Engineer: The target is a DUF2605 domain-containing protein from Synechococcales, and the binder is a 124-residue nanobody.

The target sequence is MNQEADALLESLLDSLLNDFNHWFKRGQELLKACPDSVMPRVEREAMGVRIDEGLKAIIATRALVNATPAAMAISMEAMTPWHQLVIEVWGLAARVSEANAKNSL

The starting nanobody is QVQLQESGGGLVQPGGSLRLSCAASGFTLSSYYMSWVRQAPEKGLEWVSTILMGGGNTYYKDSVKGRFTVSRDNAKNTLYLQMNSLKPEDAAQYYCARASLRPSSGGTDPFDLRGQGTQVTVSS

Backbone model:
Amino acid sequence: MNQEADALLESLLDSLLNDFNHWFKRGQELLKACPDSVMPRVEREAMGVRIDEGLKAIIATRALVNATPAAMAISMEAMTPWHQLVIEVWGLAARVSEANAKNSL
Amino acid sequence: QVQLQESGGGLVQPGGSLRLSCAASGFTLSSYYMSWVRQAPEKGLEWVSTILMGGGNTYYKDSVKGRFTVSRDNAKNTLYLQMNSLKPEDAAQYYCARASLRPSSGGTDPFDLRGQGTQVTVSS
């Protein structure tokens, strides 16, 4: 049928998985560098668990799609909670960046 | 050429409402994650809300859920934040910020564009 559309969809999915993986990894780095004044240890540990689970889910999703390309639509639905986690990582990045700027003054 | 310009801030009493606007030029808002972030004096930058590209799913910080609504008018290329039931802790400089999931410039900062901000003051 439409091989070009299928290849584009596969490329889009691969790109999305890579981008989520990037930000989840960035989230791990941010949590390691995060002062208690930005996020208390209990909250950092909880967020770290959620990020670790997300990274495992990315690996599982990639394996599923590689074995069964028909799973692409289901895999897109599985990403819905990952958007929330990425947004939280971006919020943390902004808070850590602002805290560092204040300390440099 | 690429700009964001916030407006609509002001002084309001607790329980009051404000509607912030963020006019975008040089790019299409619906192609990006668009976020509202805020900063109070002597405090860190705080994420408030995000609207996703495309279908426009929305996400909120827990403390503003049910009170704030983020939306987008694609024809006007403008992002909005409707803020109801305002509290003193909501007082801050509010910024709209553009982000994309695709990392840029080494992937250290998701927000590659931010406006000048608009001040929200809630008098007690």

Where do they meet?

Analyst: On a helical surface formed by two stretches of the target, S15 to R26 and T80 to K102. Numbering is sequential along each chain, with no antibody scheme. All structures and binding outcomes here are computed, not measured.

Engineer: Could swapping Y to F at position 33, in CDR1, cost the binder some of its grip?

Analyst: Yes, the predicted grip loosens. Binder Y33 hydrogen-bonds to target H83 and rests against target W90. Phenylalanine keeps the ring but lacks the hydroxyl, so losing that bond is a plausible cause, though this design cannot be placed reliably on the target.

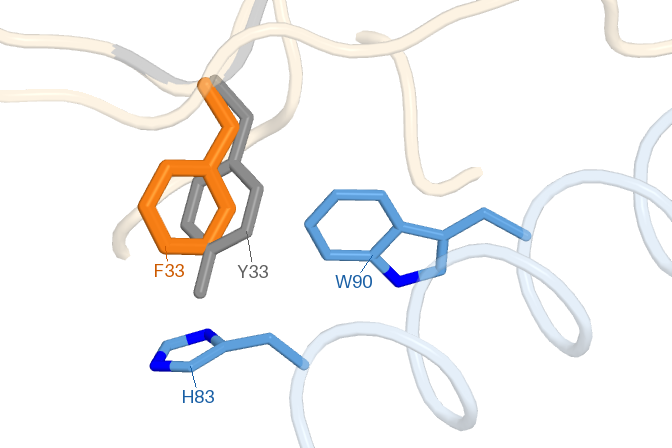
Y to F at position 33 is overlaid on the earlier pose, with the old side chain gray, the new one orange, and target H83 and W90 blue. Throughout, dashed lines are the polar contacts of just the one model drawn; the text counts only contacts that most of the models share.

Engineer: What happens to affinity with Y to H at position 33?

Analyst: Predicted affinity falls, and the binding geometry is uncertain. Histidine can form hydrogen bonds, but it is shorter and may not reach target H83 while also covering W90.

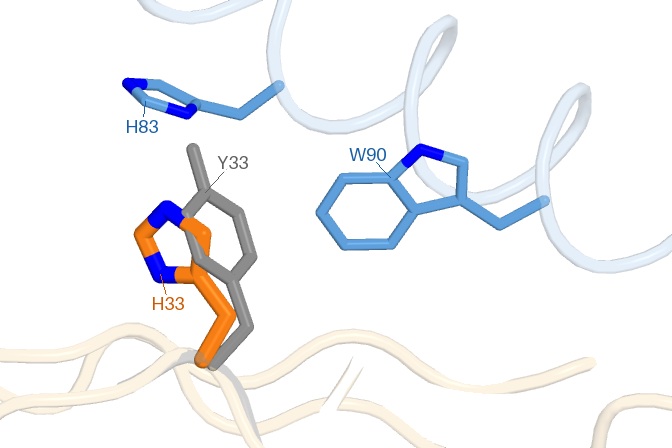
Y to H at position 33 is overlaid on the earlier pose beside target H83 and W90.

Engineer: Is L to Y at position 101, in CDR3, expected to enhance or reduce affinity?

Analyst: It is expected to reduce it. Binder L101 nestles among target D19, F20, W23 and V86, with a backbone hydrogen bond to W23. No dependable pose emerges with tyrosine, which may be too bulky for that space.

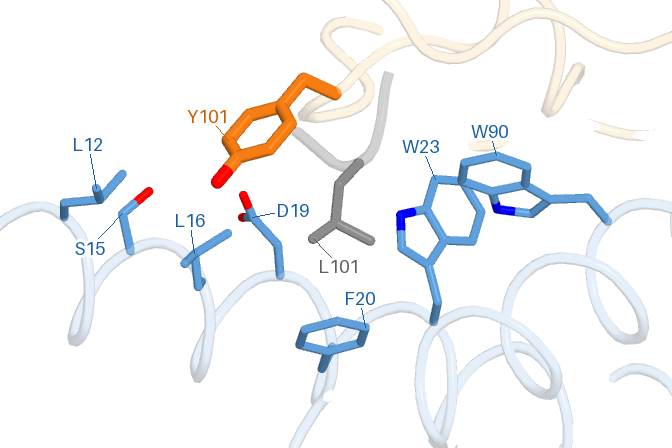
L to Y at position 101 is overlaid on the earlier pose among target residues including D19, F20 and W23.

Engineer: How does F to Y at position 111, also in CDR3, affect binding strength?

Analyst: Predicted strength increases, making this the best design so far. Both rings lie against target W90, and binder L101 stops packing against target W23, so the contacts do not explain the gain. Y111 carries forward.

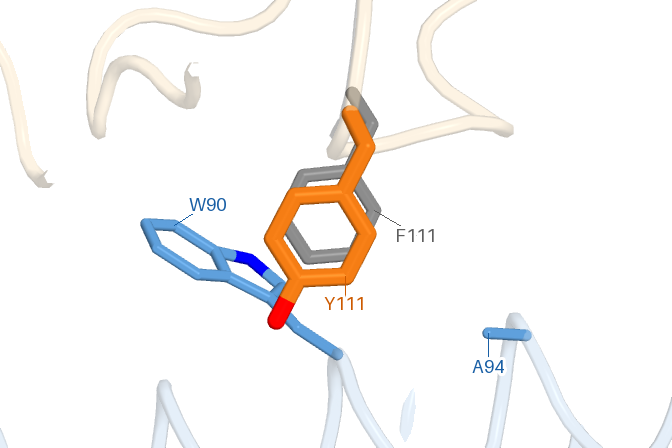
F to Y at position 111 is shown with target W90 and A94.

Engineer: Could Y to R at position 59, in CDR2, loosen the grip?

Analyst: Yes, the modelled grip loosens sharply. In the best design so far, binder Y59 lies across target H83, Q84 and I87. A flexible, charged arginine probably replaces that broad ring poorly, though its placement is unresolved.

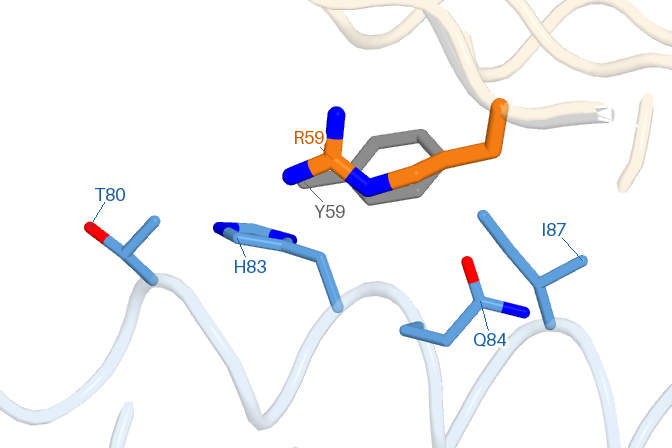
Y to R at position 59 is overlaid on the earlier pose near target T80, H83, Q84 and I87.

Engineer: What happens to affinity with Y to M at position 111?

Analyst: Computed affinity falls. The tyrosine leans on target W90, whereas methionine finds no lasting contact. This suggests that the flat tryptophan surface is better matched by another aromatic ring.

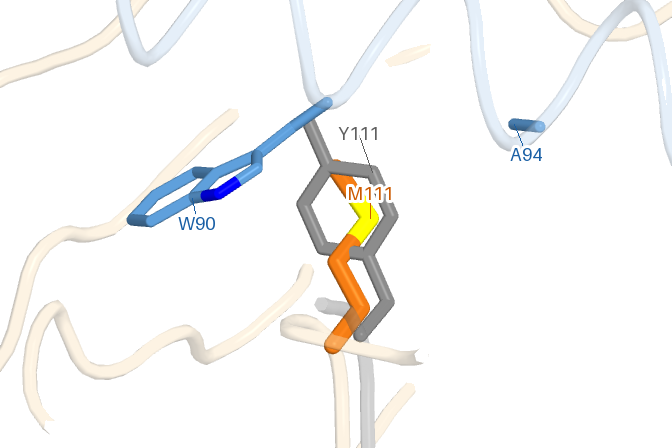
Y to M at position 111 is shown with target W90 and A94.

Engineer: Should R to M at position 102, in CDR3, enhance affinity or reduce it?

Analyst: A reduction is expected. Binder R102 hydrogen-bonds to target S15 and lies against D19, forming a salt bridge with it. Uncharged methionine only grazes D19, so the missing polar interactions probably account for the drop.

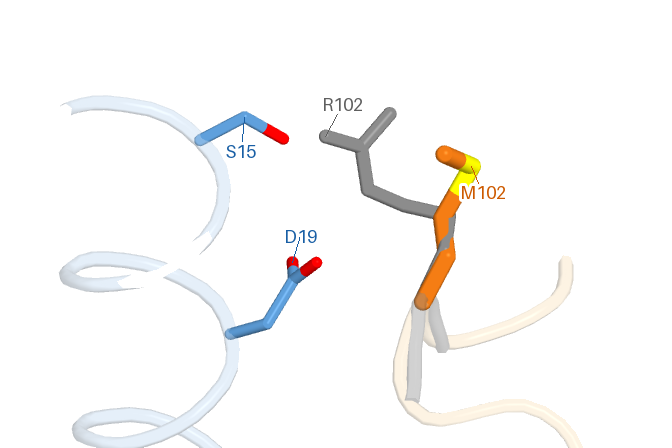
R to M at position 102 is shown with target S15 and D19.

Engineer: What is the impact on binding strength of L to D at position 52, T to D at position 108 and Y to F at position 111 together?

Analyst: Predicted strength decreases. In CDR2, D52 loses the leucine's contact with target H83. In CDR3, D108 keeps the threonine's contact with target R26 and adds a salt bridge, F111 touches target A94 as well as W90, and G107 loses its backbone hydrogen bond to target H22. Phenylalanine at 111 already ranks below tyrosine and may contribute, but the other swaps are not isolated. A new salt bridge does not guarantee a better design.

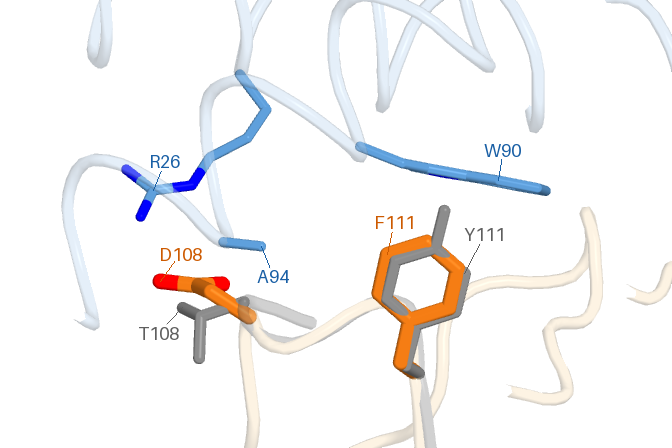
T to D at position 108 and Y to F at position 111 are shown with target R26, W90 and A94.

Engineer: Could Y to T at position 33 cost some grip?

Analyst: Yes, the predicted grip loosens greatly. In the best design so far, the tyrosine bonds to target H83 and presses against I87 and W90. Threonine yields no trustworthy pose. It has a hydroxyl, but probably lacks the reach and surface to do either job.

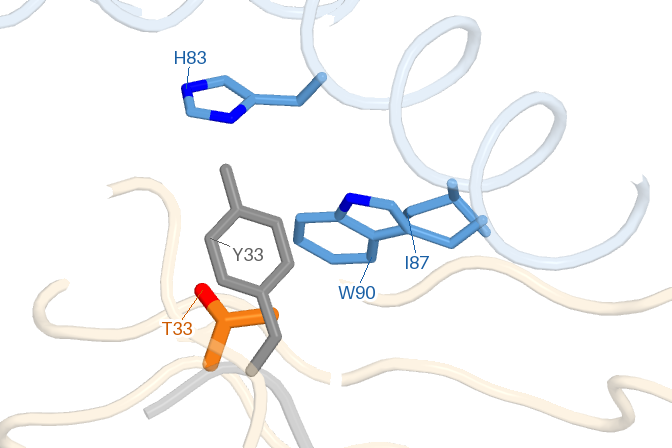
Y to T at position 33 is shown with target H83, I87 and W90.

Engineer: What happens to affinity when P to M is introduced at position 110, in CDR3?

Analyst: Modelled affinity falls steeply. The proline fits against target W23, W90 and A93, touching both stretches of the site. With methionine the pose is uncertain; the longer side chain may crowd this spot, and the loop loses proline's backbone restraint.

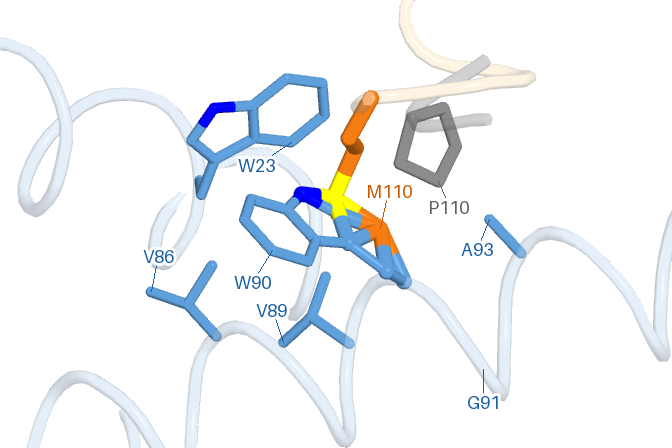
P to M at position 110 is shown among target residues including W23, W90 and A93.

Engineer: Are Y to G at position 59, R to L at position 102 and T to L at position 108 together expected to enhance or reduce affinity?

Analyst: They are expected to reduce it greatly, and no reliable complex emerges. The swaps remove the ring covering target H83, Q84 and I87, the charge paired with target D19, and the threonine beside target R26. Other swaps at 59 and 102 hurt individually, so both may contribute here.

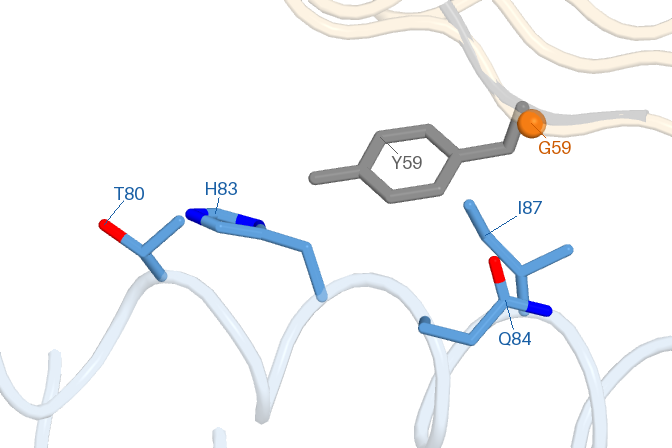
Y to G at position 59 is overlaid on the earlier pose near target T80, H83, Q84 and I87.

Engineer: How does Y to K at position 111 affect binding strength?

Analyst: Computed strength decreases sharply. Lysine's placement is unresolved, but it offers target W90 no ring, and it may bring a charge onto a largely nonpolar patch. That could explain why it fares worse than methionine.

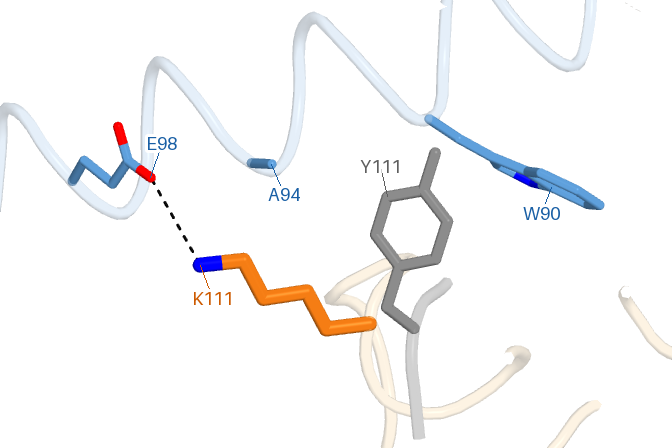
Y to K at position 111 is shown with target W90, A94 and E98.

Engineer: Could combining L to F at position 29, G to S at position 106 and T to G at position 108 cost some grip?

Analyst: No, the predicted grip tightens, and all three swaps carry forward in the best design so far. Positions 29, in CDR1, and 106, in CDR3, have no stable target contact before or after. G108 gives up the threonine's contact with target R26, and binder G107 loses its backbone bond to target H22, while binder Y33 gains packing against target H83. The contacts do not clearly explain the gain. Loop shape may matter, but no single swap can take the credit.

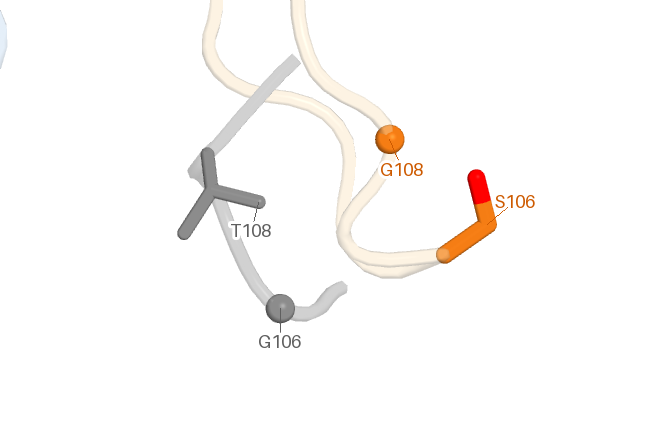
T to G at position 108 and G to S at position 106 are shown with the old binder overlaid on the new pose.

Engineer: What happens to affinity with L to K at position 52?

Analyst: Predicted affinity rises, so K52 joins the best design so far. Leucine sits against target H83, whereas lysine only brushes it. Elsewhere, binder L45 gains contact with target A94, and the backbone of binder G108 bonds to target R26. Binder Y33 loses its packing against target H83, and binder Q39 its hydrogen bond to target E98. The benefit may come from this resettling of the interface, since lysine gains no partner of its own.

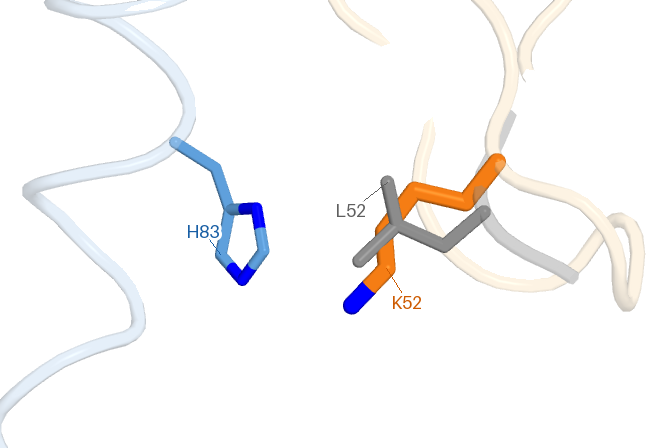
L to K at position 52 is shown with target H83.

Engineer: Is P to V at position 103, in CDR3, expected to enhance or reduce affinity?

Analyst: It is expected to reduce it. Proline touches target D19, H22 and W23, while valine keeps only the first two. Binder Y59 also loses contact with target H83. The proline ring probably helps both by meeting target W23 and by shaping the loop.

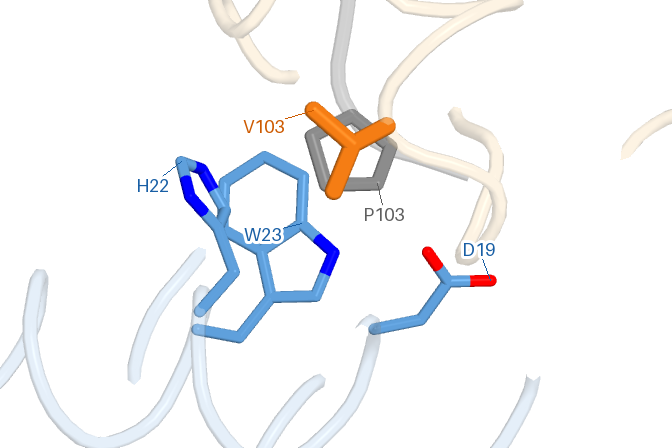
P to V at position 103 is shown with target D19, H22 and W23.

Engineer: What is the impact on binding strength of Y to D at position 33, D to N at position 109 and P to Q at position 110?

Analyst: Predicted strength decreases greatly, with no dependable pose. Binder D109, in CDR3, only skims target A94 and S97, but Y33 engages target H83 and W90, and P110 meets target W23, W90 and A93. Losing those two rings is the likeliest cause, although the effects cannot be separated.

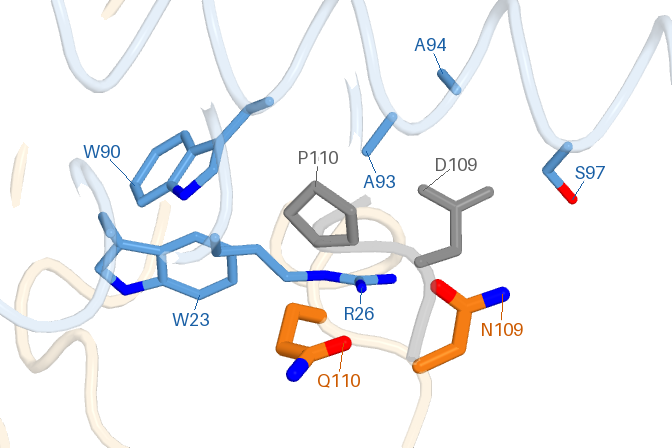
P to Q at position 110 and D to N at position 109 are shown among target residues including W23, W90, A94 and S97.

Engineer: Could F to I at position 29, K to L at position 52 and S to G at position 104 together loosen the grip?

Analyst: Yes, the computed grip loosens greatly. Positions 29 and 104, the latter in CDR3, make no lasting target contact either way. L52 settles against target H83 again, and binder Q39 regains its bond to target E98. However, binder L45 and Y111 both lose target A94, and binder G108 loses its backbone bond to target R26. Undoing the favorable lysine probably contributes, and the other swaps may alter loop shape.

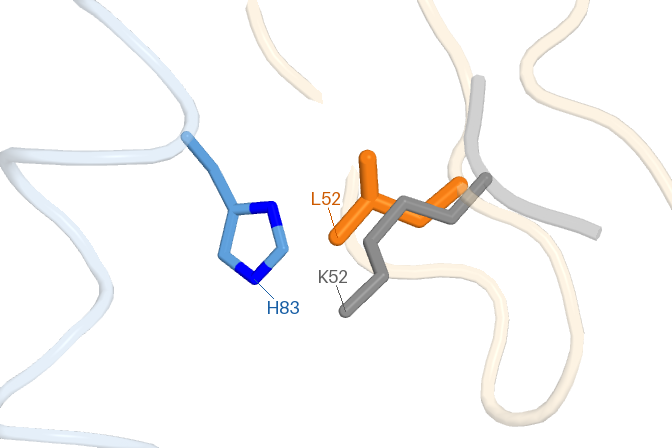
K to L at position 52 is shown with target H83.

Engineer: Which design is best overall?

Analyst: The one combining L to F at position 29, L to K at position 52, G to S at position 106, T to G at position 108 and F to Y at position 111. It is predicted to bind far better than the start, with moderate confidence in its modelled interface.

Its sequence is QVQLQESGGGLVQPGGSLRLSCAASGFTFSSYYMSWVRQAPEKGLEWVSTIKMGGGNTYYKDSVKGRFTVSRDNAKNTLYLQMNSLKPEDAAQYYCARASLRPSSSGGDPYDLRGQGTQVTVSS

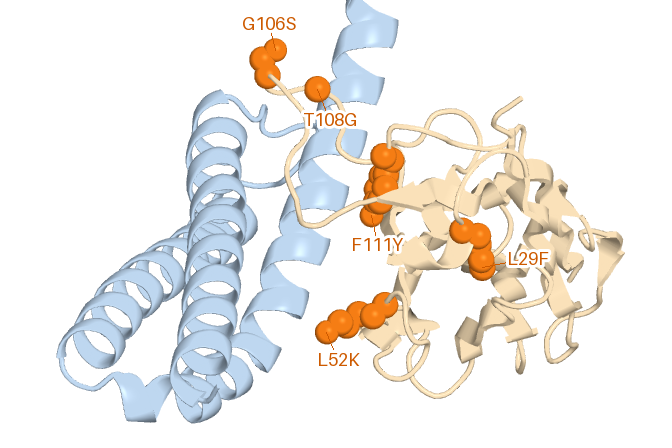
The whole final complex shows the target in pale blue and the binder in pale orange, with side chains that differ from the start as orange spheres.

Engineer: What does this target want from a binder?

Analyst: The predictions favor rings against the target helix bearing H83, I87 and W90. On the binder, that means tyrosine at 33 for both packing and a hydrogen bond, tyrosine at 59, and an aromatic at 111, preferably tyrosine. Against the other stretch, they favor leucine at 101, arginine at 102 to pair with target D19, and prolines at 103 and 110 around target W23. They also prefer lysine to leucine at 52, and favor binder F29, S106 and G108 as a set.

They argue against a bulky ring at 101, removing the charge at 102, replacing either proline, or trading the contacting tyrosines for small, flexible or charged side chains.